The antibody Fv covers a patch of helices and loops on an ATLF-like domain-containing protein from Bacillota, a surface that combines aromatic side chains, a glycine-rich loop and neighbouring aspartates. All structures and effects described here come from computation, and none has been confirmed by experiment.

Target sequence: MNRILKIHPPILYSLVDKGGKIKLITTNITGDPLYSHLKGKTPRGWEGTNLTWDDIPGIGGQTVLVRIGYSNSGKGHSSHNLELHETAHAIDSYVFDDISQSYEFIKIKEKEKKNLFGDNTYFDYNEEYFAEIFTMYYLNESTYKQLKENAPESFQFIKSLPNRI

Starting design: VH: EVQLVESGPGLVKPSETLSLTCTVSRFYVSEFSWTWIRQPPGKGLEWIGGIKNDGTTSYSSWAKSRVTISVDTSKNQFSLKLSSVTAADTAVYYCARLKSPRGLYGPYIKLWGQGTLVTVSS VL: DIQMTQSPSSLSASVGDRVTITCQSIKSFDSYGLGWYQQKPGKAPKLLIYEAKYLQSGVPSRFSGSGSGTDFTLTISSLQPEDFATYYCAGTHGDTIIVTFGQGTKVEIK

The predicted pose of the binder on its target:
């Protein structure tokens, strides 16, 4: 929860104003009534695995769910931080109306994605690139510097978000 | 700024093909699912059909034999063709954005065009 | 095709009245695909409620939505002059792009 509070306050206020919630859970996400329709379904990008949403420790819908104990990279996900990443999905969709799919953002991603994530094709998804660079901006000094130094247009884009509310 | 704009002839003769184009701004047409909805004068909203970002189309049962929806990524447009029109096809036609790219939720229609009236008359 | 039936088809009400509009389908579907829309004459529809119950940004708190399965309700707790319009429900299922509109409910000044 403390990592979420590092997000620029106007963005958080806008998310809450649009009905956004963040819920910490001890069980899988498909056990929550809001997401039970995802039972047995494979997330985008996980085709060819046996994994389903039942196995995924977080989800970035309007109500963000994060399974306790799964925050760090390698705990059933590849993000620097699970709760920031899933919260960023909700911010993208509900605060900024899918801004990750805009001309402006996609052009930035195409220039800079490889500098941050190499050949990792998961970040070919526009919204996953958005969520992860958002995470890097707010998580800690090290990730903030990596973003700024290796992806300066991506950095400036995230920095500009409070002015776009 | 207007993000969806319907264009095409406002008058179409019976038995001919109604052809409309929706021009998309600020977003790549290839990143979303799109739909056409119409409203005959004084009547309710009527779903015509849609197209997913993967090119898959679905049409209402009344439209299925007469409708084609397609995407032109080079012009950032999607289109509606409705063949063999009659006076019953007179309506305001709306284009709209249907679905989140992640497919996490069932779709809702937040972004609508302004609508364009098409009259079918001799 | 999923069929959606709205009730009533029209109603007359005064400013300050509580208004309730219902939407029913013959098959159960997940509430996450159910939306409520407002349309004023000569204008495109405007989203009010998404996923059956969540208020779209900029929509006054006097609007609320509820229900699941086959039965959904839009409520206006205290009708205002700007709320005289036609209201539509629309439902979708899962990862399909099929949309079904109710026939509409016209809310008129009494």
């Amino acid at each position: 929860m403390n990592r979420i509070l590092k997000i620029h306050p106007p963005i958080l206020y806008s998310l809450v104003d649009k009905g956004g919630k963040i819920k910490l859970i001890t069980t899988n996400i498909t056990g929550d009534p809001l997401y039970s329709h995802l039972k047995g379904k494979t997330p985008r990008g996980w085709e060819g695995t046996n994994l389903t949403w039942d196995d995924i420790p977080g989800i970035g819908g309007q109500t963000v769910l994060v399974r306790i104990g799964y925050s760090n990279s390698g705990k059933g996900h590849s993000s620097h931080n699970l709760e920031l990443h899933e919260t960023a999905h909700a911010i993208d969709s509900y605060v900024f109306d899918d801004i990750s799919q805009s001309y402006e953002f996609i052009k930035i991603k195409e220039k800079e994605k490889k500098n941050l994530f190499g050949d990792n094709t998961y970040f070919d998804y526009n919204e996953e690139y958005f969520a992860e660079i958002f995470t890097m901006y707010y998580l800690n000094e090290s990730t903030y510097k990596q973003l700024k130094e290796n992806a300066p247009e991506s950095f400036q884009f995230i920095k500009s978000l409070p002015n776009r509310i | 700024e207007v993000q969806l704009v319907e264009s095409g002839p406002g008058l179409v003769k019976p038995s001919e093909t109604l052809s409309l184009t929706c021009t998309v701004s600020r977003f790549y047409v290839s990143e979303f699912s799109w739909t056409w909805i119409r409203q005959p004068p004084g009547k309710g909203l009527e779903w015509i059909g849609g197209i997913k970002n993967d090119g898959t189309t679905s049409y209402s049962s009344w439209a299925k034999s007469r409708v084609t929806i397609s995407v032109d990524t080079s012009k950032n447009q999607f289109s509606l063709k409705l063949s063999s029109v009659t006076a019953a096809d007179t309506a305001v036609y709306y284009c709209a954005r249907l679905k989140s790219p992640r497919g996490l939720y069932g779709p809702y229609i937040k972004l609508w065009g302004q609508g364009t009236l098409v009259t079918v008359s001799s | 095709d999923i069929q959606m039936t709205q009730s009533p088809s029209s109603l007359s009400a005064s400013v300050g009245d509580r208004v309730t509009i219902t939407c029913q389908s013959i098959k159960s579907f997940d509430s996450y695909g159910l939306g409520w829309y407002q349309q004023k004459p000569g204008k495109a529809p405007k989203l009010l409620i998404y996923e059956a119950k969540y208020l779209q940004s900029g929509v006054p708190s006097r609007f609320s939505g509820s229900g699941s399965g086959t039965d959904f309700t839009l409520t206006i707790s205290s009708l205002q002059p700007e709320d005289f319009a036609t209201y539509y429900c629309a439902g979708t299922h899962g990862d399909t792009i099929i949309v079904t509109f109710g026939q509409g409910t016209k809310v008129e000044i009494k």

Residues are numbered sequentially along each chain. Binder residues carry VH or VL, and all others belong to the target. At the start, CDR-H1 lies against target Q101, S102, Y103 and I106. In CDR-H3, VH R97 and VH K110 pair with the aspartate patch at D97 and D98, while the loop's tip reaches Y35, W53 and the stretch from I59 to Q62. VL meets K18, H37, Q62 and Y94.

The replacement VH G103F, in CDR-H3, is predicted to weaken binding relative to the starting design. The glycine has no consistent contact with the target, and with phenylalanine the complex cannot be modelled confidently. The loop, as it stands, may have trouble accommodating a ring.

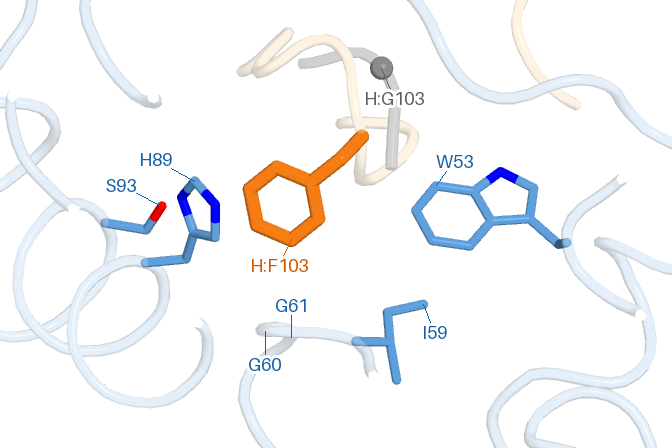
VH G103F laid onto the earlier pose near target W53, I59, G60 and G61, with the old side chain gray, the new one orange and the target blue. Dashes in these pictures mark polar contacts in a single prediction; some don't hold up in repeat predictions, and the text doesn't count them.

For VH R97S, VH Y105P and VL D30N together, the predicted effect is strongly negative. Originally VH R97 forms salt bridges with D97 and D98, VH Y105 hydrogen-bonds to Y35 and the Q62 backbone, and VL D30 rests against H37. The candidate has no reliable pose. It gives up both a positive charge and an aromatic hydrogen-bonding group, and the blame cannot be divided.

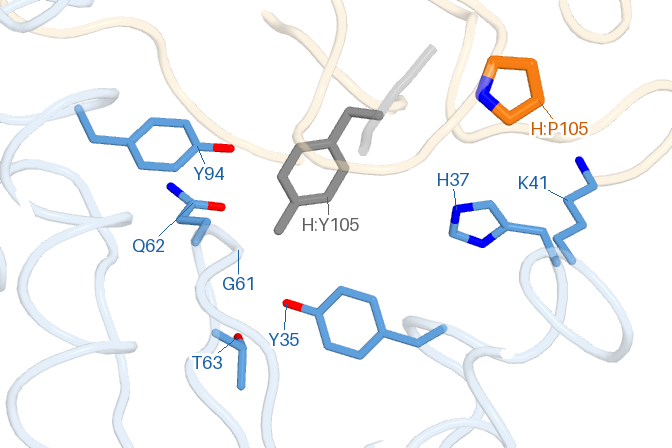
VH Y105P overlaid on the earlier pose, with target Y35, H37, G61 and Q62.

VH F32L, in CDR-H1, is predicted to strengthen binding, and becomes the best design so far. Phenylalanine lies against D98 and Q101, whereas leucine keeps only Q101. Elsewhere VH P101 meets Y94 and VL E51 gains a hydrogen bond to Q62, while contacts with W53, H37 and E127 are lost. The smaller side chain may let the Fv settle differently.

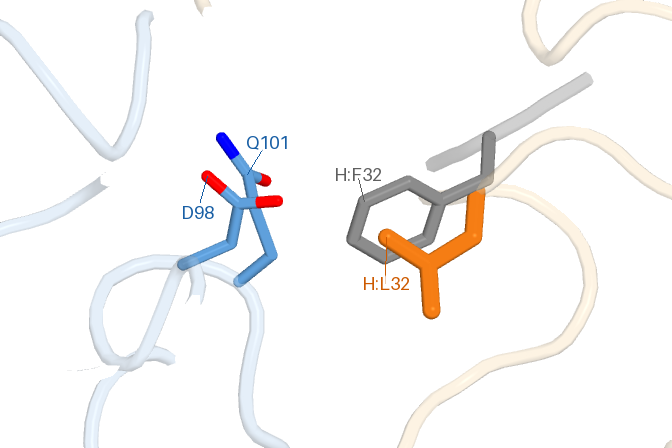
VH F32L beside target D98 and Q101.

VH R97V is predicted to be very harmful. Valine cannot reproduce the arginine's salt bridges to D97 and D98, and no trustworthy pose emerges. This replacement stands alone, so it points directly to the importance of the arginine facing the acidic patch.

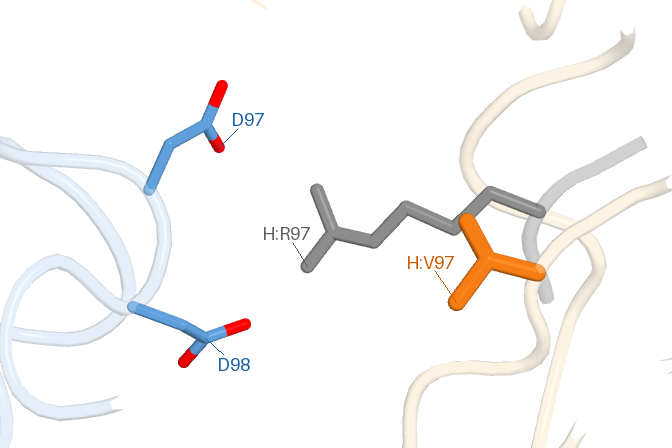
VH R97V with target D97 and D98.

Combining VH G103F, VH L104Q and the framework replacement VL Y50F is predicted to be helpful, and all three are carried forward. Where glycine had no lasting contact, VH F103 nestles against Y35, W53, I59, G60 and G61, and its backbone hydrogen-bonds to H37. VH L104 previously bonded to H37 through its backbone and touched I59, while VH Q104 bonds to the L34 backbone instead. VL Y50 bonded to the K18 backbone and touched Y94, while VL F50 simply leans on K18. VH R102 also gains contacts with S93 and Y94.

No single replacement can take the credit. Since VH G103F alone was unfavorable in the starting design, the ring probably depends on its context, which now includes VH L32 as well.

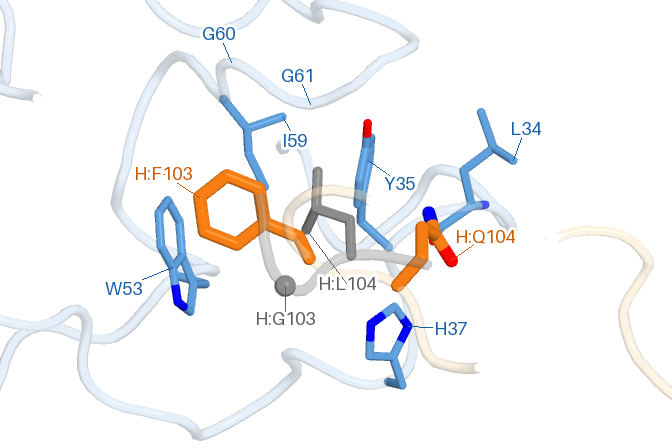
VH G103F and VH L104Q, with the old binder laid onto the new pose, among target L34, Y35, H37, W53 and I59.

VL S57R, in CDR-L2, is predicted to leave binding essentially unchanged, and is not kept. Serine hydrogen-bonds to K18, whereas arginine only grazes R164 and I165. That hydrogen bond therefore seems dispensable.

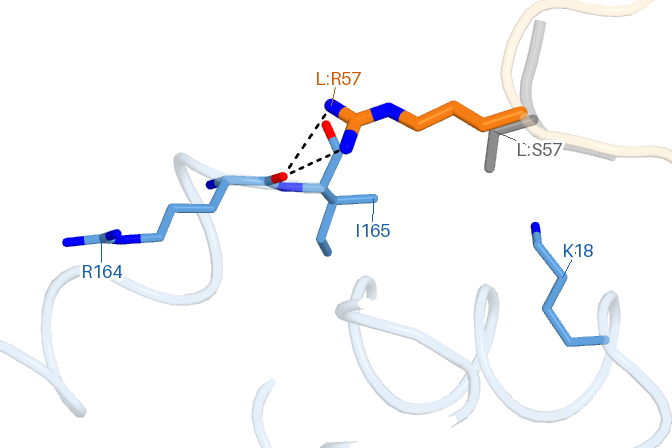
VL S57R with target K18, R164 and I165.

The predicted effect of VH E31L, in CDR-H1, is positive, making this candidate the best design so far. Glutamate and leucine both sit against Q101, so the contacts do not explain the gain. Possibly an uncharged side chain is cheaper to bury there than a carboxylate.

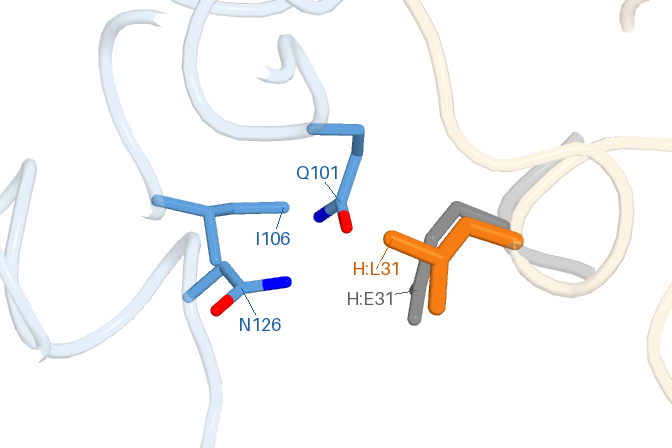
VH E31L near target Q101, I106 and N126.

VH F103S is predicted to weaken binding sharply. Serine preserves the backbone hydrogen bond to H37 but loses the ring's packing against Y35, L38, W53, I59, G60 and G61. The bonds from VH Q104 to L34 and VL E51 to Q62 also disappear. In this version of the loop, filling the largely nonpolar pocket appears to matter greatly.

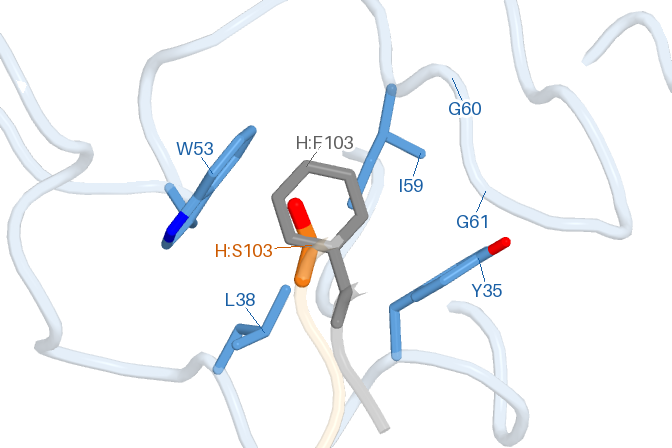
VH F103S amid target Y35, L38, W53, I59, G60 and G61.

With VH Y28W, in CDR-H1, the predicted effect is negative. Tyrosine lies against both Y103 and I106 on a target helix, but tryptophan retains only Y103. The larger ring system seems to match this surface less well.

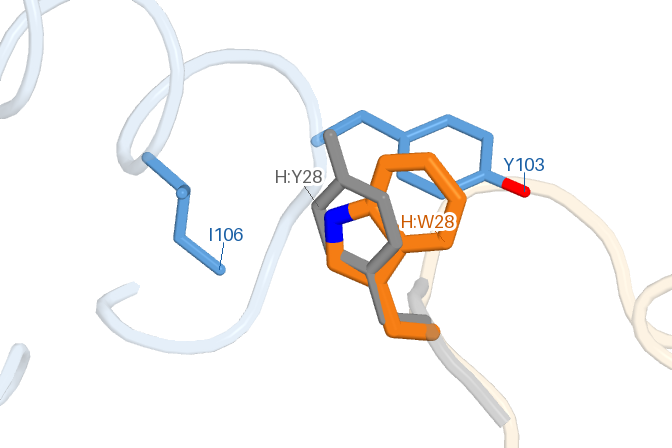
VH Y28W against target Y103 and I106.

VH R97K is predicted to do considerable harm. Lysine still forms salt bridges with D97 and D98, so the local contacts do not account for the drop. However, VH R102 loses its hold on G60, S93 and Y94, gaining a hydrogen bond to H89 but approaching the like-charged R44. Taken with the valine result, this suggests that charge alone is insufficient, and that arginine's reach and flat guanidinium group help position CDR-H3.

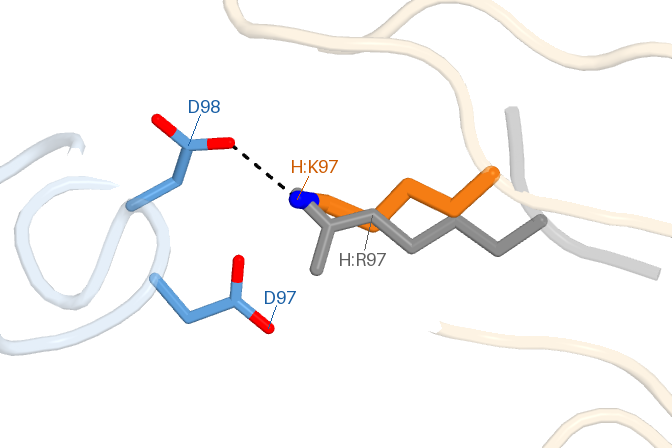
VH R97K facing target D97 and D98.

Together, VH R102T, VH F103W and VL S57Y are predicted to weaken binding greatly. In the best design so far, VH R102 hydrogen-bonds to the G60 backbone, lies along H89 and S93, and bonds to Y94 through its own backbone. VH F103 fills its pocket and VL S57 bonds to K18. The candidate yields no dependable pose, so the fate of each contact is unknown, although threonine is probably too short to span the arginine's site.

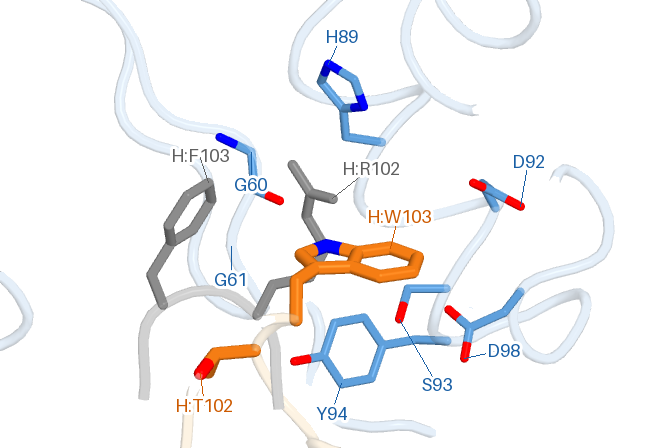
VH R102T and VH F103W laid onto the earlier pose, near target G60, G61, H89, S93 and Y94.

The predicted effect of VH R102Y, VH F103W and VL F50L is also strongly negative. VH Y102 trades the arginine's hydrogen bonds for contact with W53, VH W103 merely skims the pocket that phenylalanine filled, and VL L50 leaves K18 to brush Q62 and Y94. Adjacent bulky rings may crowd the loop tip, but the individual contributions cannot be separated.

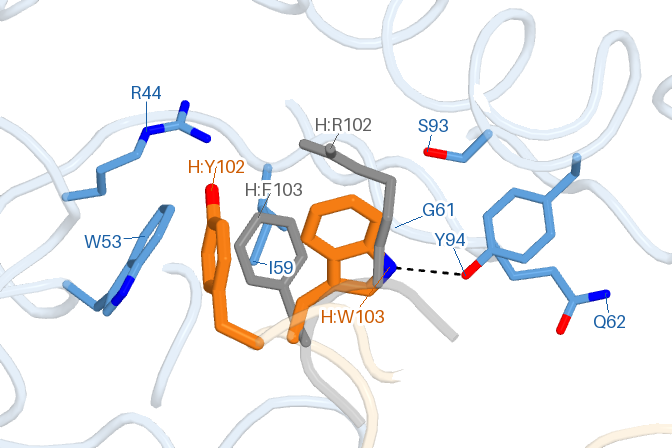
VH R102Y and VH F103W with target R44, W53, I59, G61 and Y94.

VH K99L, in CDR-H3, is predicted to be severely harmful. The lysine forms salt bridges with D97 and D98 and hydrogen-bonds to the S93 backbone. Leucine's side chain can do neither, and the pose becomes uncertain. The acidic patch apparently needs this cationic partner too.

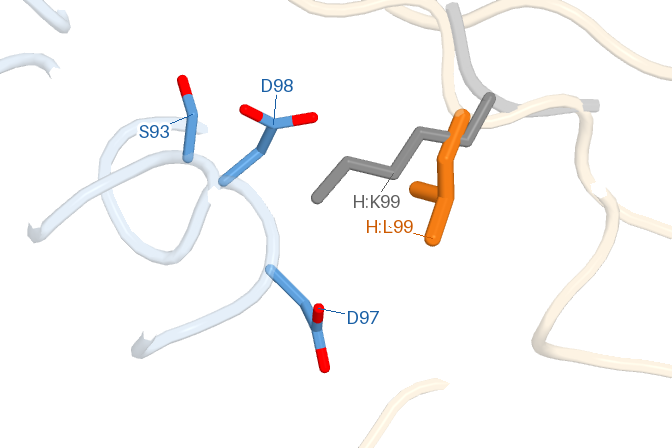
VH K99L beside target S93, D97 and D98.

VL E51D, in CDR-L2, is predicted to weaken binding. Glutamate hydrogen-bonds to Q62, whereas aspartate hardly reaches it, and the bond from VL S57 to K18 is lost as well. With the charge unchanged, the missing methylene is the likely cause.

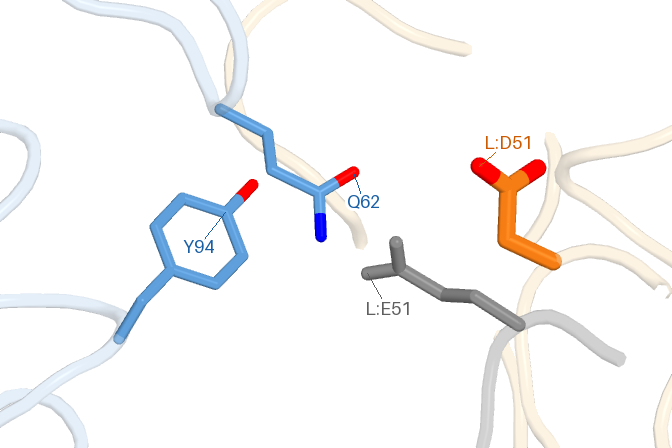
VL E51D near target Q62 and Y94.

On its own, VH F103W is predicted to weaken binding markedly. Tryptophan keeps Y35, I59, G61 and the backbone bond to H37, but loses L38, W53 and G60. VH Q104 also lets go of L34, and VL F50 of K18. Serine seems too small for this pocket and tryptophan too large, which may partly explain the combined candidates containing VH W103.

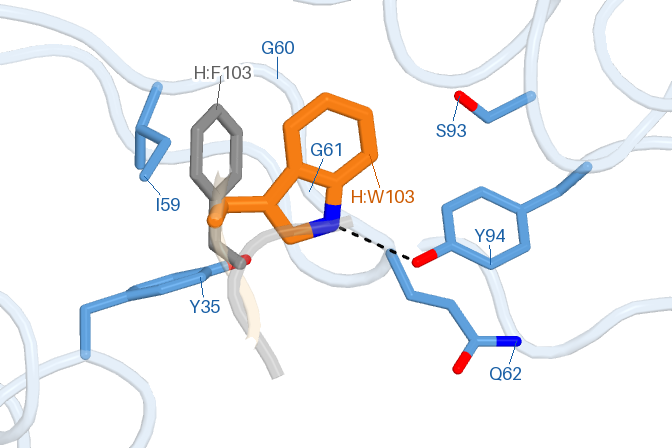
VH F103W with target Y35, I59, G60 and G61.

The best design overall carries VH E31L, VH F32L, VH G103F, VH L104Q and VL Y50F. It is predicted to bind much more strongly than the starting design, and its interface is modelled with confidence.

Final design: VH: EVQLVESGPGLVKPSETLSLTCTVSRFYVSLLSWTWIRQPPGKGLEWIGGIKNDGTTSYSSWAKSRVTISVDTSKNQFSLKLSSVTAADTAVYYCARLKSPRFQYGPYIKLWGQGTLVTVSS VL: DIQMTQSPSSLSASVGDRVTITCQSIKSFDSYGLGWYQQKPGKAPKLLIFEAKYLQSGVPSRFSGSGSGTDFTLTISSLQPEDFATYYCAGTHGDTIIVTFGQGTKVEIK

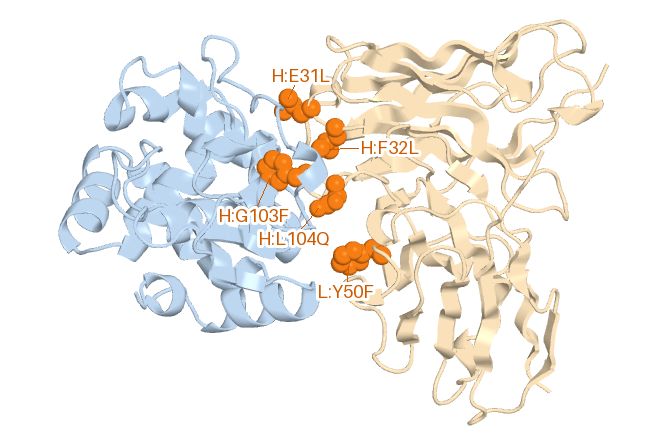
The whole final complex, with the target pale blue, the binder pale orange and side chains that differ from the start as orange spheres.

Against this target, the predictions favor an interface centred on CDR-H3. The aspartates D97 and D98 call for arginine at VH 97 and lysine at VH 99, with VH K110 also pairing with D97. The pocket lined by Y35, L38, W53 and the I59 to G61 loop prefers phenylalanine at VH 103, though that preference appears only in designs that also carry VH L32, VH Q104 and VL F50. VH R102 bridges G60, H89, S93 and Y94 and looks worth keeping, although it is never replaced alone.

Around this core, the predictions favor leucines at VH 31 and VH 32 near Q101, tyrosine at VH 28 against Y103 and I106, and a glutamate at VL 51 long enough to reach Q62. VL 57 tolerates arginine as well as serine. They argue against removing the positive charges at VH 97 or VH 99, shrinking or enlarging the ring at VH 103, and assuming that similar residues are interchangeable: VH R97K, VL E51D and VH Y28W all reduce predicted binding.